Our target is an acyltransferase from Bacteroidales, with this sequence: MGKNTVINFGCYLDNRRGIYIGNNVGIAHNTKIYTLGHDLNDPKFSTKGAPVYIEDDVFIFSNALVMPGVTVGEGAIVLAGSVVTKNVEPWTIVGGNPAKKIRERNRDIDYKQVYRYWFAL

We began with an 89-residue minibinder: SRARREGNEALDELRDLIKKGKKSDGRVKASDIKKVLRKLRDTAKSAKDQLRADMYQDAVSFFKHFGIKSMKAEDVEEMLSSLENVVNN

This is the structural model for those sequences.
């Protein structure tokens, strides 16, 4: 777990296949990260695991779910309640279930691009 | 309701901060914005609305984590519009 990284209370980190978190990462409360699950493409529905990578400068809002094998790219924002099933591109904002790209994050004006979505119910 | 009244009182504080910022350097201090967000969080907690309380706290945590010191007053106006919808709906 890297420098200046904060993980709030109530988070669940299933590290059975490895969770790797970079520097300056914020993970808000009640967010869950899984590294084991079931392979939906396997006709036996067998258990499959893969590590999760949360790269530098990522912020994951509360009550999010990150699935096995996902890389959340550098500087990405994951909005509250999102279900992240695929890799997240660096410097993007994703949200929803399943999480999808909403827009690119402007590195020079970090707060401007997310605050509209912070308070969506 | 009580939660709506208290929420709108906190938003009035934010409106005043926007006016003051526009008359000075065009910016609003993040410390002042976080105070309003914490009032909204506390009101939501008292009303047992944990979803809203989490949303307000997430914003506080974001400002703190990235060391944001101020916002342009016009950006705070856009934030205020989103907050008005959450507080009143």
């Amino acid at each position: 777990m890297g420098k200046n990284t904060v993980i709030n209370f109530g988070c669940y980190l299933d590290n059975r296949r490895g969770i790797y978190i970079g520097n300056n990462v914020g993970i808000a409360h009640n967010t869950k990260i899984y590294t084991l699950g079931h392979d939906l493409n396997d006709p036996k529905f067998s258990t499959k695991g893969a590590p999760v990578y949360i790269e530098d400068d990522v912020f994951i809002f509360s009550n999010a779910l990150v699935m096995p094998g996902v890389t959340v790219g550098e500087g990405a924002i994951v909005l509250a309640g999102s279900v992240v099933t695929k890799n997240v591109e660096p410097w993007t904002i994703v949200g929803g279930n399943p999480a999808k790209k909403i827009r690119e994050r402007n590195r020079d004006i970090d707060y401007k691009q997310v605050y509209r979505y912070w308070f969506a119910l | 309701s009580r939660a709506r009244r208290e929420g709108n009182e906190a938003l009035d504080e934010l409106r005043d901060l926007i006016k003051k910022g526009k008359k000075s350097d065009g910016r609003v201090k993040a410390s002042d914005i976080k105070k309003v967000l914490r009032k909204l969080r506390d009101t939501a907690k008292s009303a047992k609305d944990q979803l809203r309380a989490d949303m307000y706290q997430d914003a506080v945590s974001f400002f703190k984590h990235f060391g944001i010191k101020s916002m342009k007053a016009e950006d705070v106006e856009e934030m205020l519009s989103s907050l008005e919808n959450v507080v009143n709906n």

The site has two parts. Target loops supply polar residues such as Asn8, His29 and Ser62, alongside Val6, Phe59 and Phe61. A helical stretch supplies the aromatic Tyr111, Tyr115, Trp118 and Phe119, and the positively charged Lys112 and Arg116.

Every complex here was modeled, and every binding outcome predicted rather than measured. Each step modified the running best, initially the starting design, which could not be placed reliably on the target.

Under the first substitutions, L37K and R52M, predicted affinity went down. Both the binder's Leu37, in helix 2, and its Arg52, in helix 3, changed character, one gaining a charge and the other losing one. With no dependable pose before or after, contacts could not explain the drop.

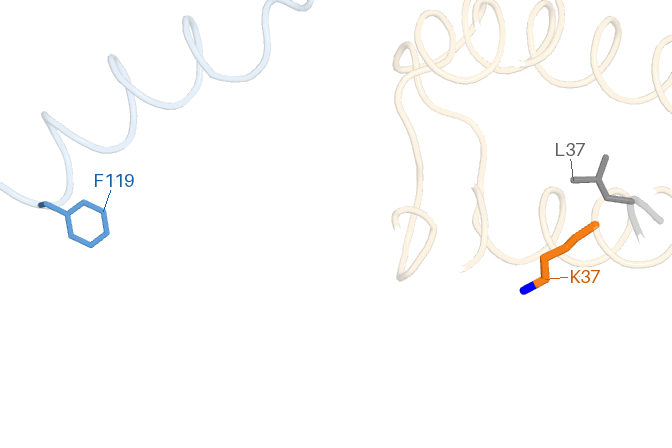
L37K is shown near target Phe119, with the old side chain gray, the new one orange and target residues blue. Each close-up shows one of several predicted models, with close polar atoms joined by dashes; the discussion ignores those that don't recur across predictions.

When we put D75L into the starting binder, predicted affinity fell. This exchanged an acid in helix 4 for a hydrophobic side chain. The placement on the target remained uncertain, leaving no contact to blame, and the starting design stayed.

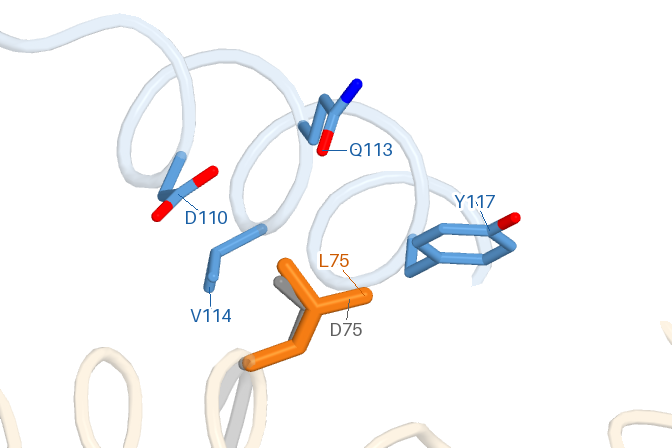
D75L is shown with target Asp110, Gln113, Val114 and Tyr117, the old binder laid onto the new pose.

The mutant carrying Q50R and F66M was expected to bind more avidly than the running best. Now there was a credible complex. In binder helix 3, the flexible Met66, replacing a rigid ring, rested against target Asp110, while Arg50 made no lasting contact. Either substitution could have been responsible, and both were carried forward.

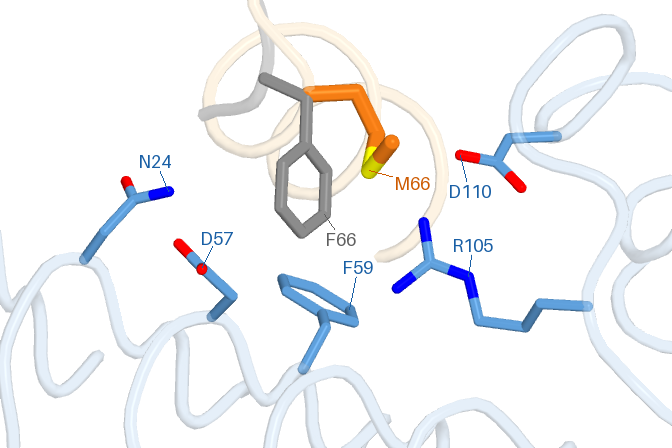
F66M is shown among target Asn24, Asp57, Phe59, Arg105 and Asp110.

In the presence of H65S and E78V, modeled binding appeared greatly diminished. Binder His65 had lain against target Asn24, Val25 and Phe59, and binder Glu78 had hydrogen-bonded to target Tyr115. Serine was perhaps too small to replace the ring, and a valine side chain cannot hydrogen-bond. The pose became unreliable, and the pair was dropped.

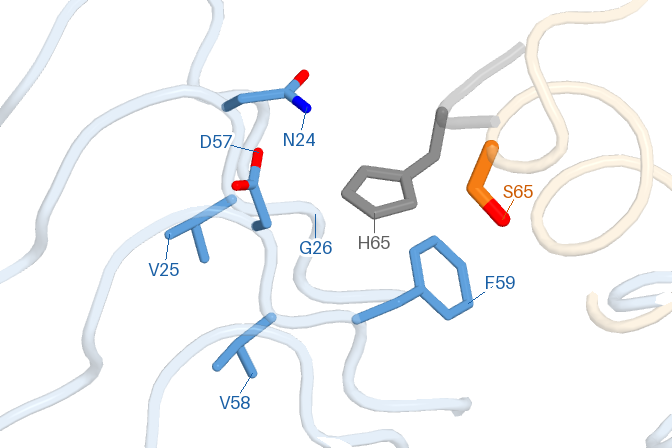
H65S is laid onto the earlier pose, beside target Asn24, Val25, Asp57 and Phe59.

Under H65Y and D75P, computed affinity went down, and the pose was again uncertain. Binder Asp75 had made a hydrogen bond to target Tyr111 and a salt bridge to target Lys112. Proline offers neither and can distort a helix, while tyrosine may have fitted poorly in the histidine's place. Neither was kept.

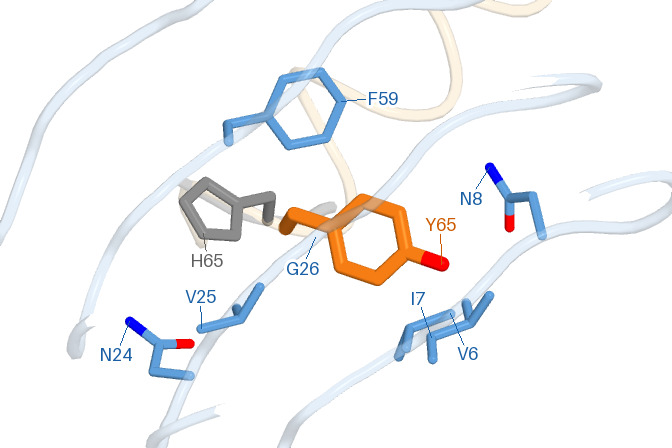
H65Y is laid onto the earlier pose, beside target Val6, Asn8, Asn24 and Phe59.

When we put A59V, K64R and S82D into the binder, predicted affinity rose sharply. In helix 3, Ala59 had touched target Trp118 and Phe119, whereas the larger valine sat against target Tyr115. Binder Arg64 reached target Val6, where lysine had found no regular partner. In helix 4, Asp82 kept the serine's contact with target Phe119 and added a salt bridge to target Arg116.

Elsewhere, target Trp118 gained packing from binder Leu51 and Met55 and a hydrogen bond from binder Asp58, although binder His65 left target Asn24 and binder Glu78 left target Tyr115. Better coverage of the aromatic rings, plus a charge pair, plausibly explained the gain. All three substitutions entered the running best together.

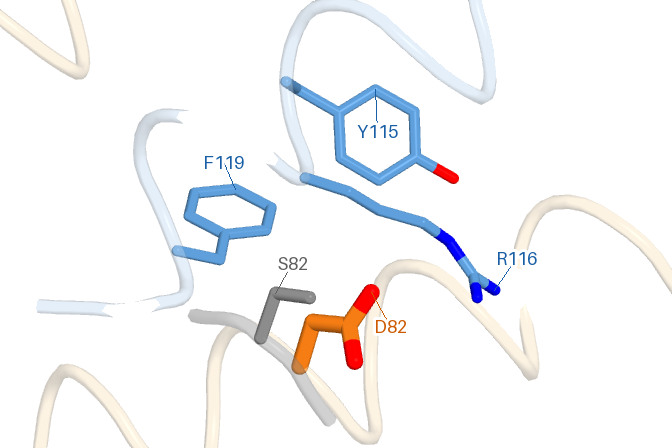
S82D is shown with target Tyr115, Arg116 and Phe119.

The R64D, M66L and D75I mutant was predicted to bind far less avidly than this new running best. Binder Asp64 did not reach target Val6, and binder Leu66, like the methionine, only grazed target Arg105. Binder Ile75 leaned on target Tyr111 but gave up the hydrogen bond there and the salt bridge to target Lys112. Binder Glu78 picked up that lysine, apparently without making up the loss.

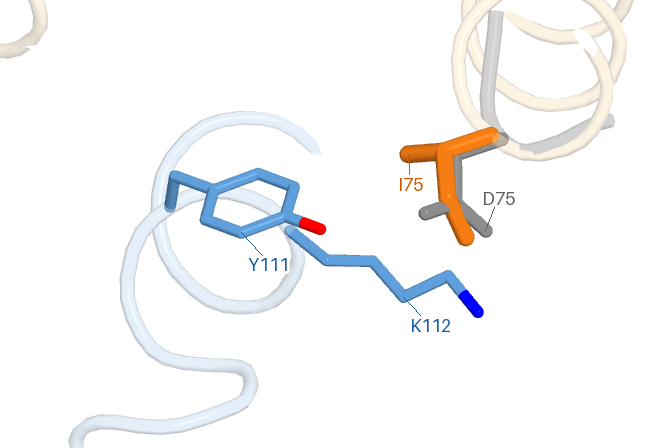
D75I is shown with target Tyr111 and Lys112.

In the presence of R64E and D82M, modeled binding appeared much diminished. Binder Met82 spread across target Tyr115, Arg116, Phe119 and Ala120, but could form no salt bridge. Binder Glu64 lost target Val6, binder Val59 left target Tyr115, and binder Ser61 lost its hydrogen bond to target Asn8. Extra hydrophobic contact, it seemed, was no replacement for those interactions.

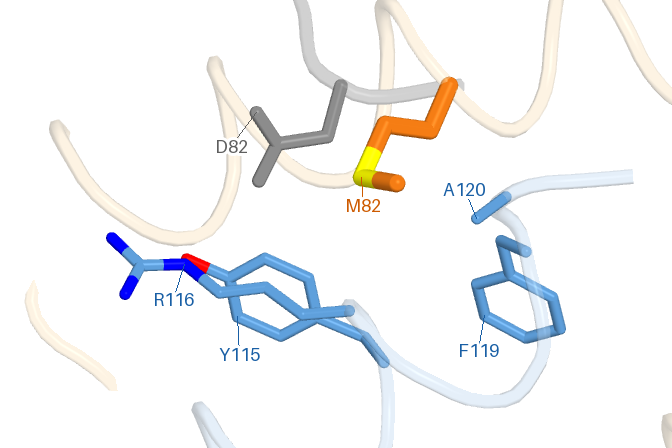
D82M is shown with target Tyr115, Arg116, Phe119 and Ala120.

Under L51R alone, predicted affinity went down. Binder Leu51, in helix 3, had packed against target Trp118, and arginine held no persistent contact. Because this substitution came by itself, we can read it more directly: a compact hydrophobic side chain probably suited the indole ring better than a long, charged one.

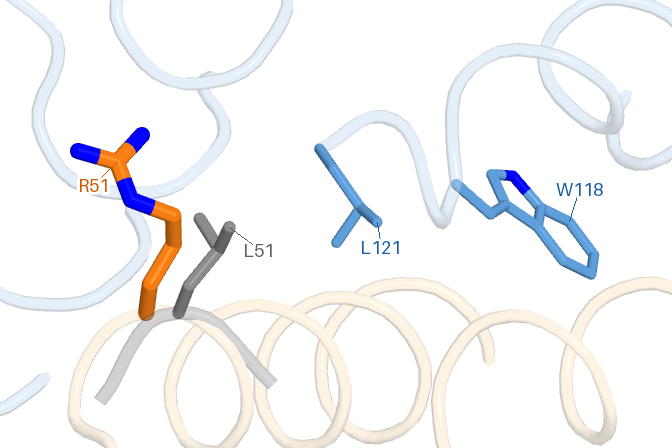
L51R is shown with target Trp118 and Leu121.

When we put K23D, L51R and R64K in together, predicted affinity fell steeply. Binder position 23, in helix 1, was out of contact either way. The other two substitutions gave up their contacts with target Trp118 and Val6, and binder Val59 slipped off target Tyr115. The drop exceeded that for L51R alone, suggesting a further cost from K23D, R64K or both.

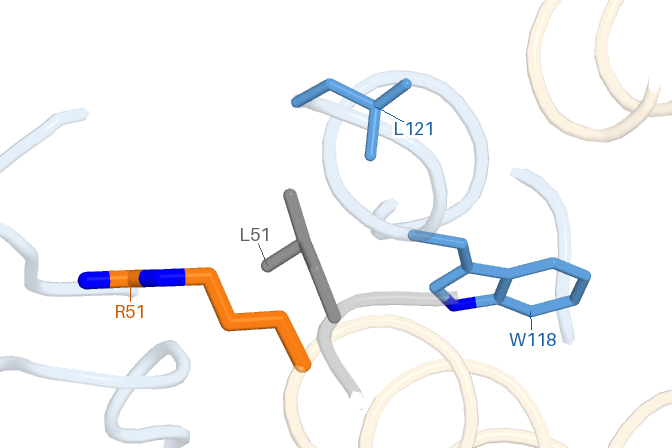
L51R is shown in this variant beside target Trp118 and Leu121.

The E78Q mutant was expected to bind more avidly than the running best. Binder Glu78, in helix 4, had formed a salt bridge with target Arg116, and glutamine simply packed against that residue. Why might losing a salt bridge help? Binder Asp82 already paired with the same arginine, so a neutral amide may have kept the fit without crowding two negative charges together. Binder Phe62 also gained contact with target Asp110 and Tyr115, and binder Asp54 switched a hydrogen bond from target His29 to Asn30. E78Q was carried forward.

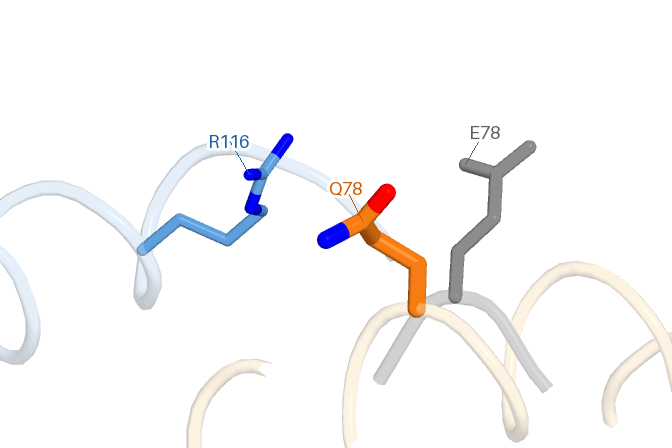
E78Q is shown with target Arg116.

In the presence of V60I and N89Q, computed binding appeared greatly diminished. Neither binder position, in helix 3 or at the chain's end, engaged the target before or after, so direct contacts offered no explanation. Yet binder Asp54 lost hydrogen bonds to target Asn30 and Asn63, and binder Asp58 lost its bond to target Trp118. Perhaps the larger isoleucine shifted helix 3.

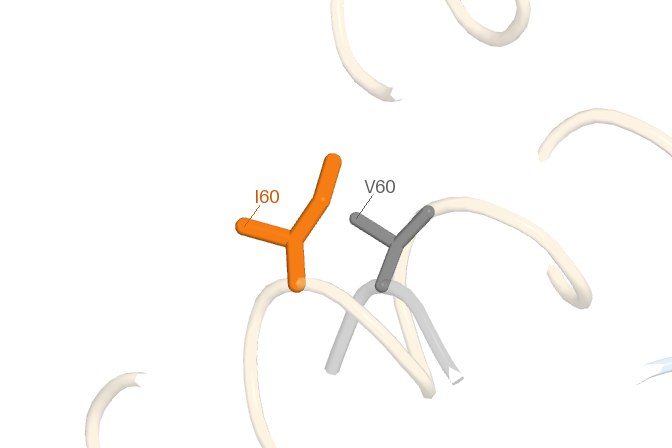
V60I is shown, with no target residue near enough to draw.

Under T43I, L51A, R64K and M66Y, predicted affinity went far down. Binder position 43, in helix 2, stayed off the interface. Binder Ala51 lost the leucine's light touch on target Trp118, binder Lys64 lost target Val6, and binder Tyr66 lay against target Phe59 and Ile109 instead of Tyr111. Despite some new contacts nearby, binder Ser61 let go of target Asn8 and Phe59. No single substitution could take the blame.

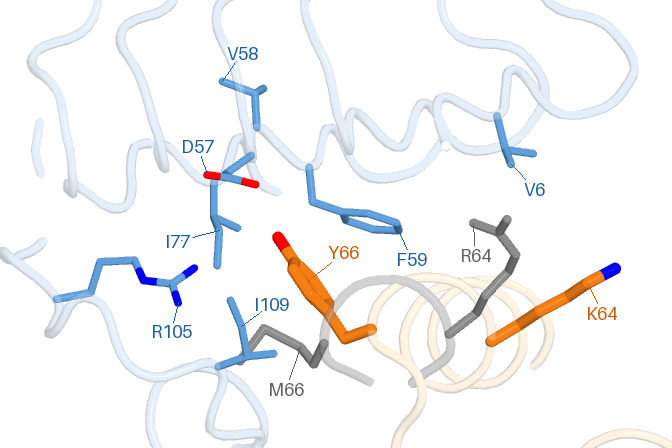
M66Y and R64K are shown with target residues including Val6, Phe59 and Ile109.

When we put R27K, K39Q, D75E and V86I into the binder, predicted affinity rose. Binder positions 27, in a strand, and 39, in helix 2, had no lasting target partners. In helix 4, Ile86 kept the valine's contact with target Phe119, while Glu75 kept the salt bridge to target Lys112 and added packing and a hydrogen bond with target Tyr111. Glutamate's extra reach may have let it serve both neighbors, though this step did not isolate it. Binder Asp54 also moved from target Asn30 back to His29. All four substitutions joined the running best.

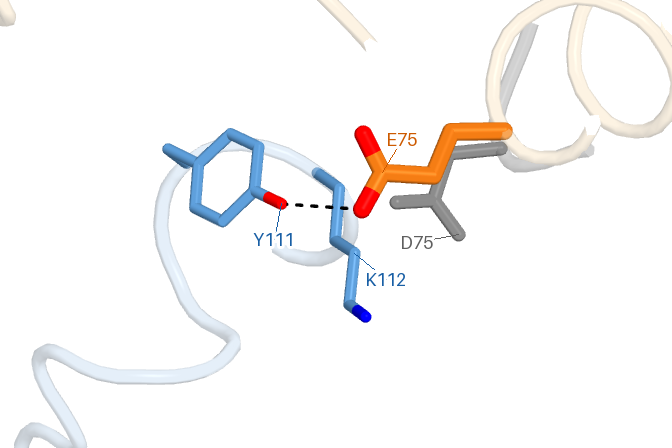
D75E is shown with target Tyr111 and Lys112.

The mutant with Q57E and R64E was predicted to bind far less avidly than the running best. Binder Glu57 packed against target Phe9 and His29 just as glutamine had, and binder Glu64 lost only a glancing contact with target Val6. However, binder Asp54 and Asp58 each lost an interaction with target His29, and binder His65 left target Asp57. Added negative charge may have unsettled this already acidic stretch of helix 3.

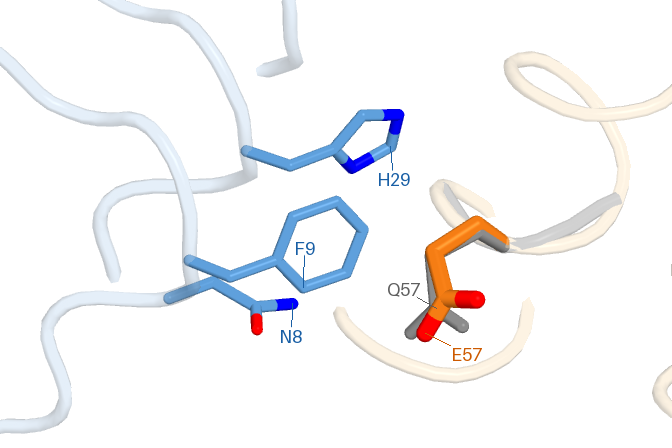
Q57E is shown with target Asn8, Phe9 and His29.

In the presence of V59A and R64K, both reversions to starting residues, modeled binding appeared much diminished. Binder Val59 had nestled against target Tyr115 and Phe119, and alanine held neither. Binder Phe62 also came away from target Tyr115, and binder Lys64 missed target Val6. A gap beside the aromatic rings was a plausible cause, but losing the arginine may have mattered too.

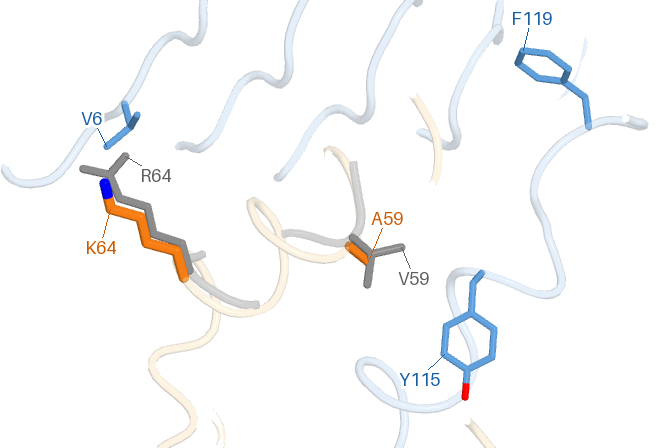
V59A and R64K are shown with target Val6, Tyr115 and Phe119.

Under F62V, H65W, M66W and D82E, computed affinity dropped sharply, and no trustworthy pose remained. Binder Phe62 had sat among target Phe59, Phe61, Ile77, Tyr111, Val114 and Tyr115, a hydrophobic pocket that valine probably could not fill. The bulky tryptophans may have crowded the interface, and the longer acid may have altered the pairing with target Arg116.

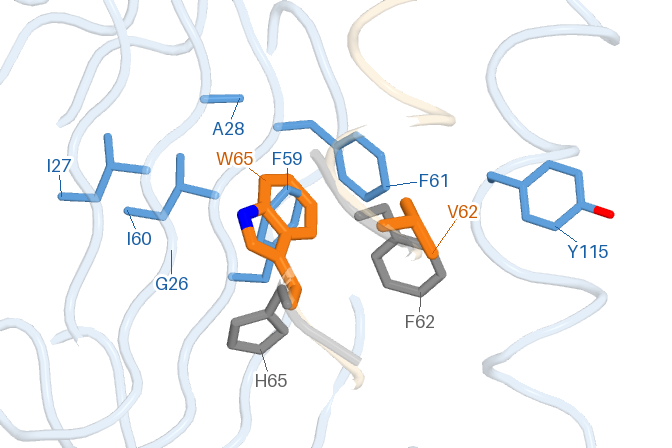
H65W and F62V are laid onto the earlier pose, near target Ala28, Phe59, Phe61 and Tyr115.

When we put H65S, Q78V and M79I into the binder, predicted affinity fell a long way, and the placement became uncertain. Binder His65 had contacted target Val25, Asp57 and Phe59, while binder Gln78 and Met79 had covered target Arg116 and Tyr115, respectively. All three replacements had less reach, and neighboring beta-branched residues may also have weakened helix 4.

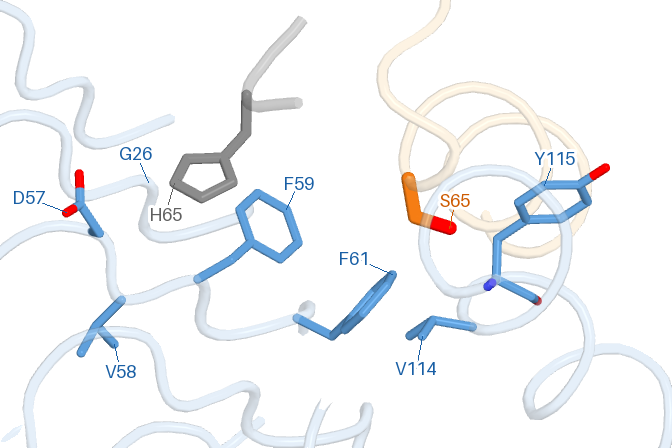
H65S is laid onto the earlier pose, near target Asp57, Phe59, Phe61 and Tyr115.

The D54Q, F62M, R64F and M79G mutant was expected to bind far less avidly than the running best, and it could not be positioned with confidence. The binder gave up the aspartate that had hydrogen-bonded to target His29 and Asn63, the ring in the pocket, the arginine near target Val6 and the methionine on target Tyr115. Any of these losses, or glycine's tendency to loosen helices, could have contributed.

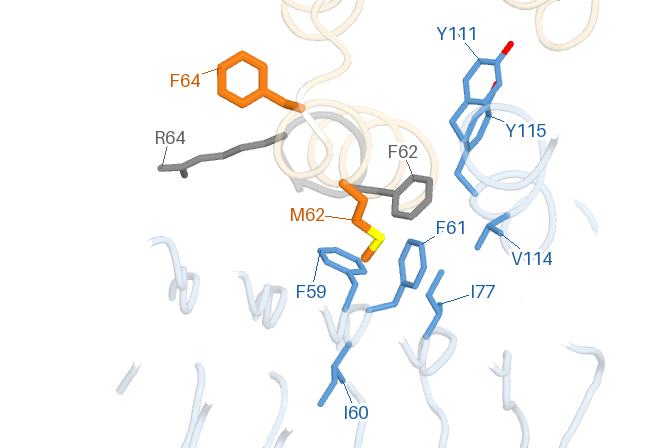
F62M and R64F are laid onto the earlier pose, near target Phe59, Phe61, Ile77, Tyr111 and Tyr115.

The best design overall therefore carried R27K, K39Q, Q50R, A59V, K64R, F66M, D75E, E78Q, S82D and V86I. It had a confidently modeled interface and was predicted to bind far better than the start.

Here is its sequence: SRARREGNEALDELRDLIKKGKKSDGKVKASDIKKVLRQLRDTAKSAKDRLRADMYQDVVSFFRHMGIKSMKAEEVEQMLSDLENIVNN

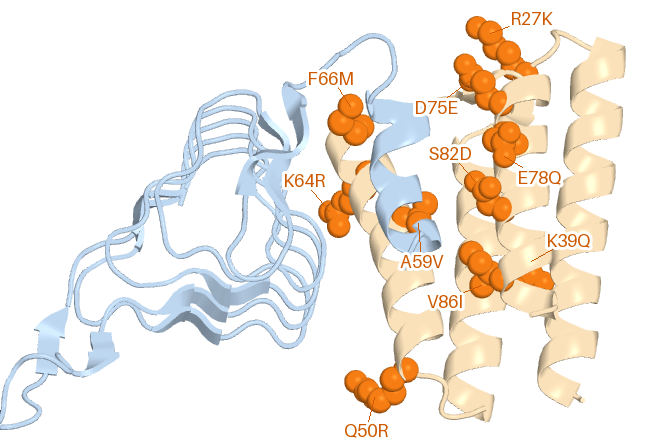
The whole final complex is shown with the target pale blue, the binder pale orange and side chains that differ from the start as orange spheres.

So what did the predictions favor against this target? On binder helix 3, they favored a hydrophobic face: Phe62 in the pocket, Val59 against target Tyr115 and Phe119, Leu51 and Met55 on target Trp118, and Met66 on target Tyr111. Beside that face, the binder's short polar Asp54, Asp58 and Ser61 hydrogen-bonded to the target loops, and its His65 ring lay against them. Several of these were never varied, so their case rests on modeled contacts.

On binder helix 4, the predictions favored acids at positions 75 and 82, facing target Lys112 and Arg116, with neutral glutamine at 78. The binder's hydrophobic Met79 and Ile86 covered target Tyr115 and Phe119.

They disfavored arginine at binder position 51 and, mostly in combined substitutions, removing the acids at 75 or 82, shrinking 59 or 62, or replacing His65. Every variant that gave up binder Arg64 was also predicted to bind far worse, although its contact was slight and it was never changed alone. Overall, the predictions favored covering the target's aromatic rings while keeping the surrounding hydrogen bonds and the salt bridges from binder positions 75 and 82.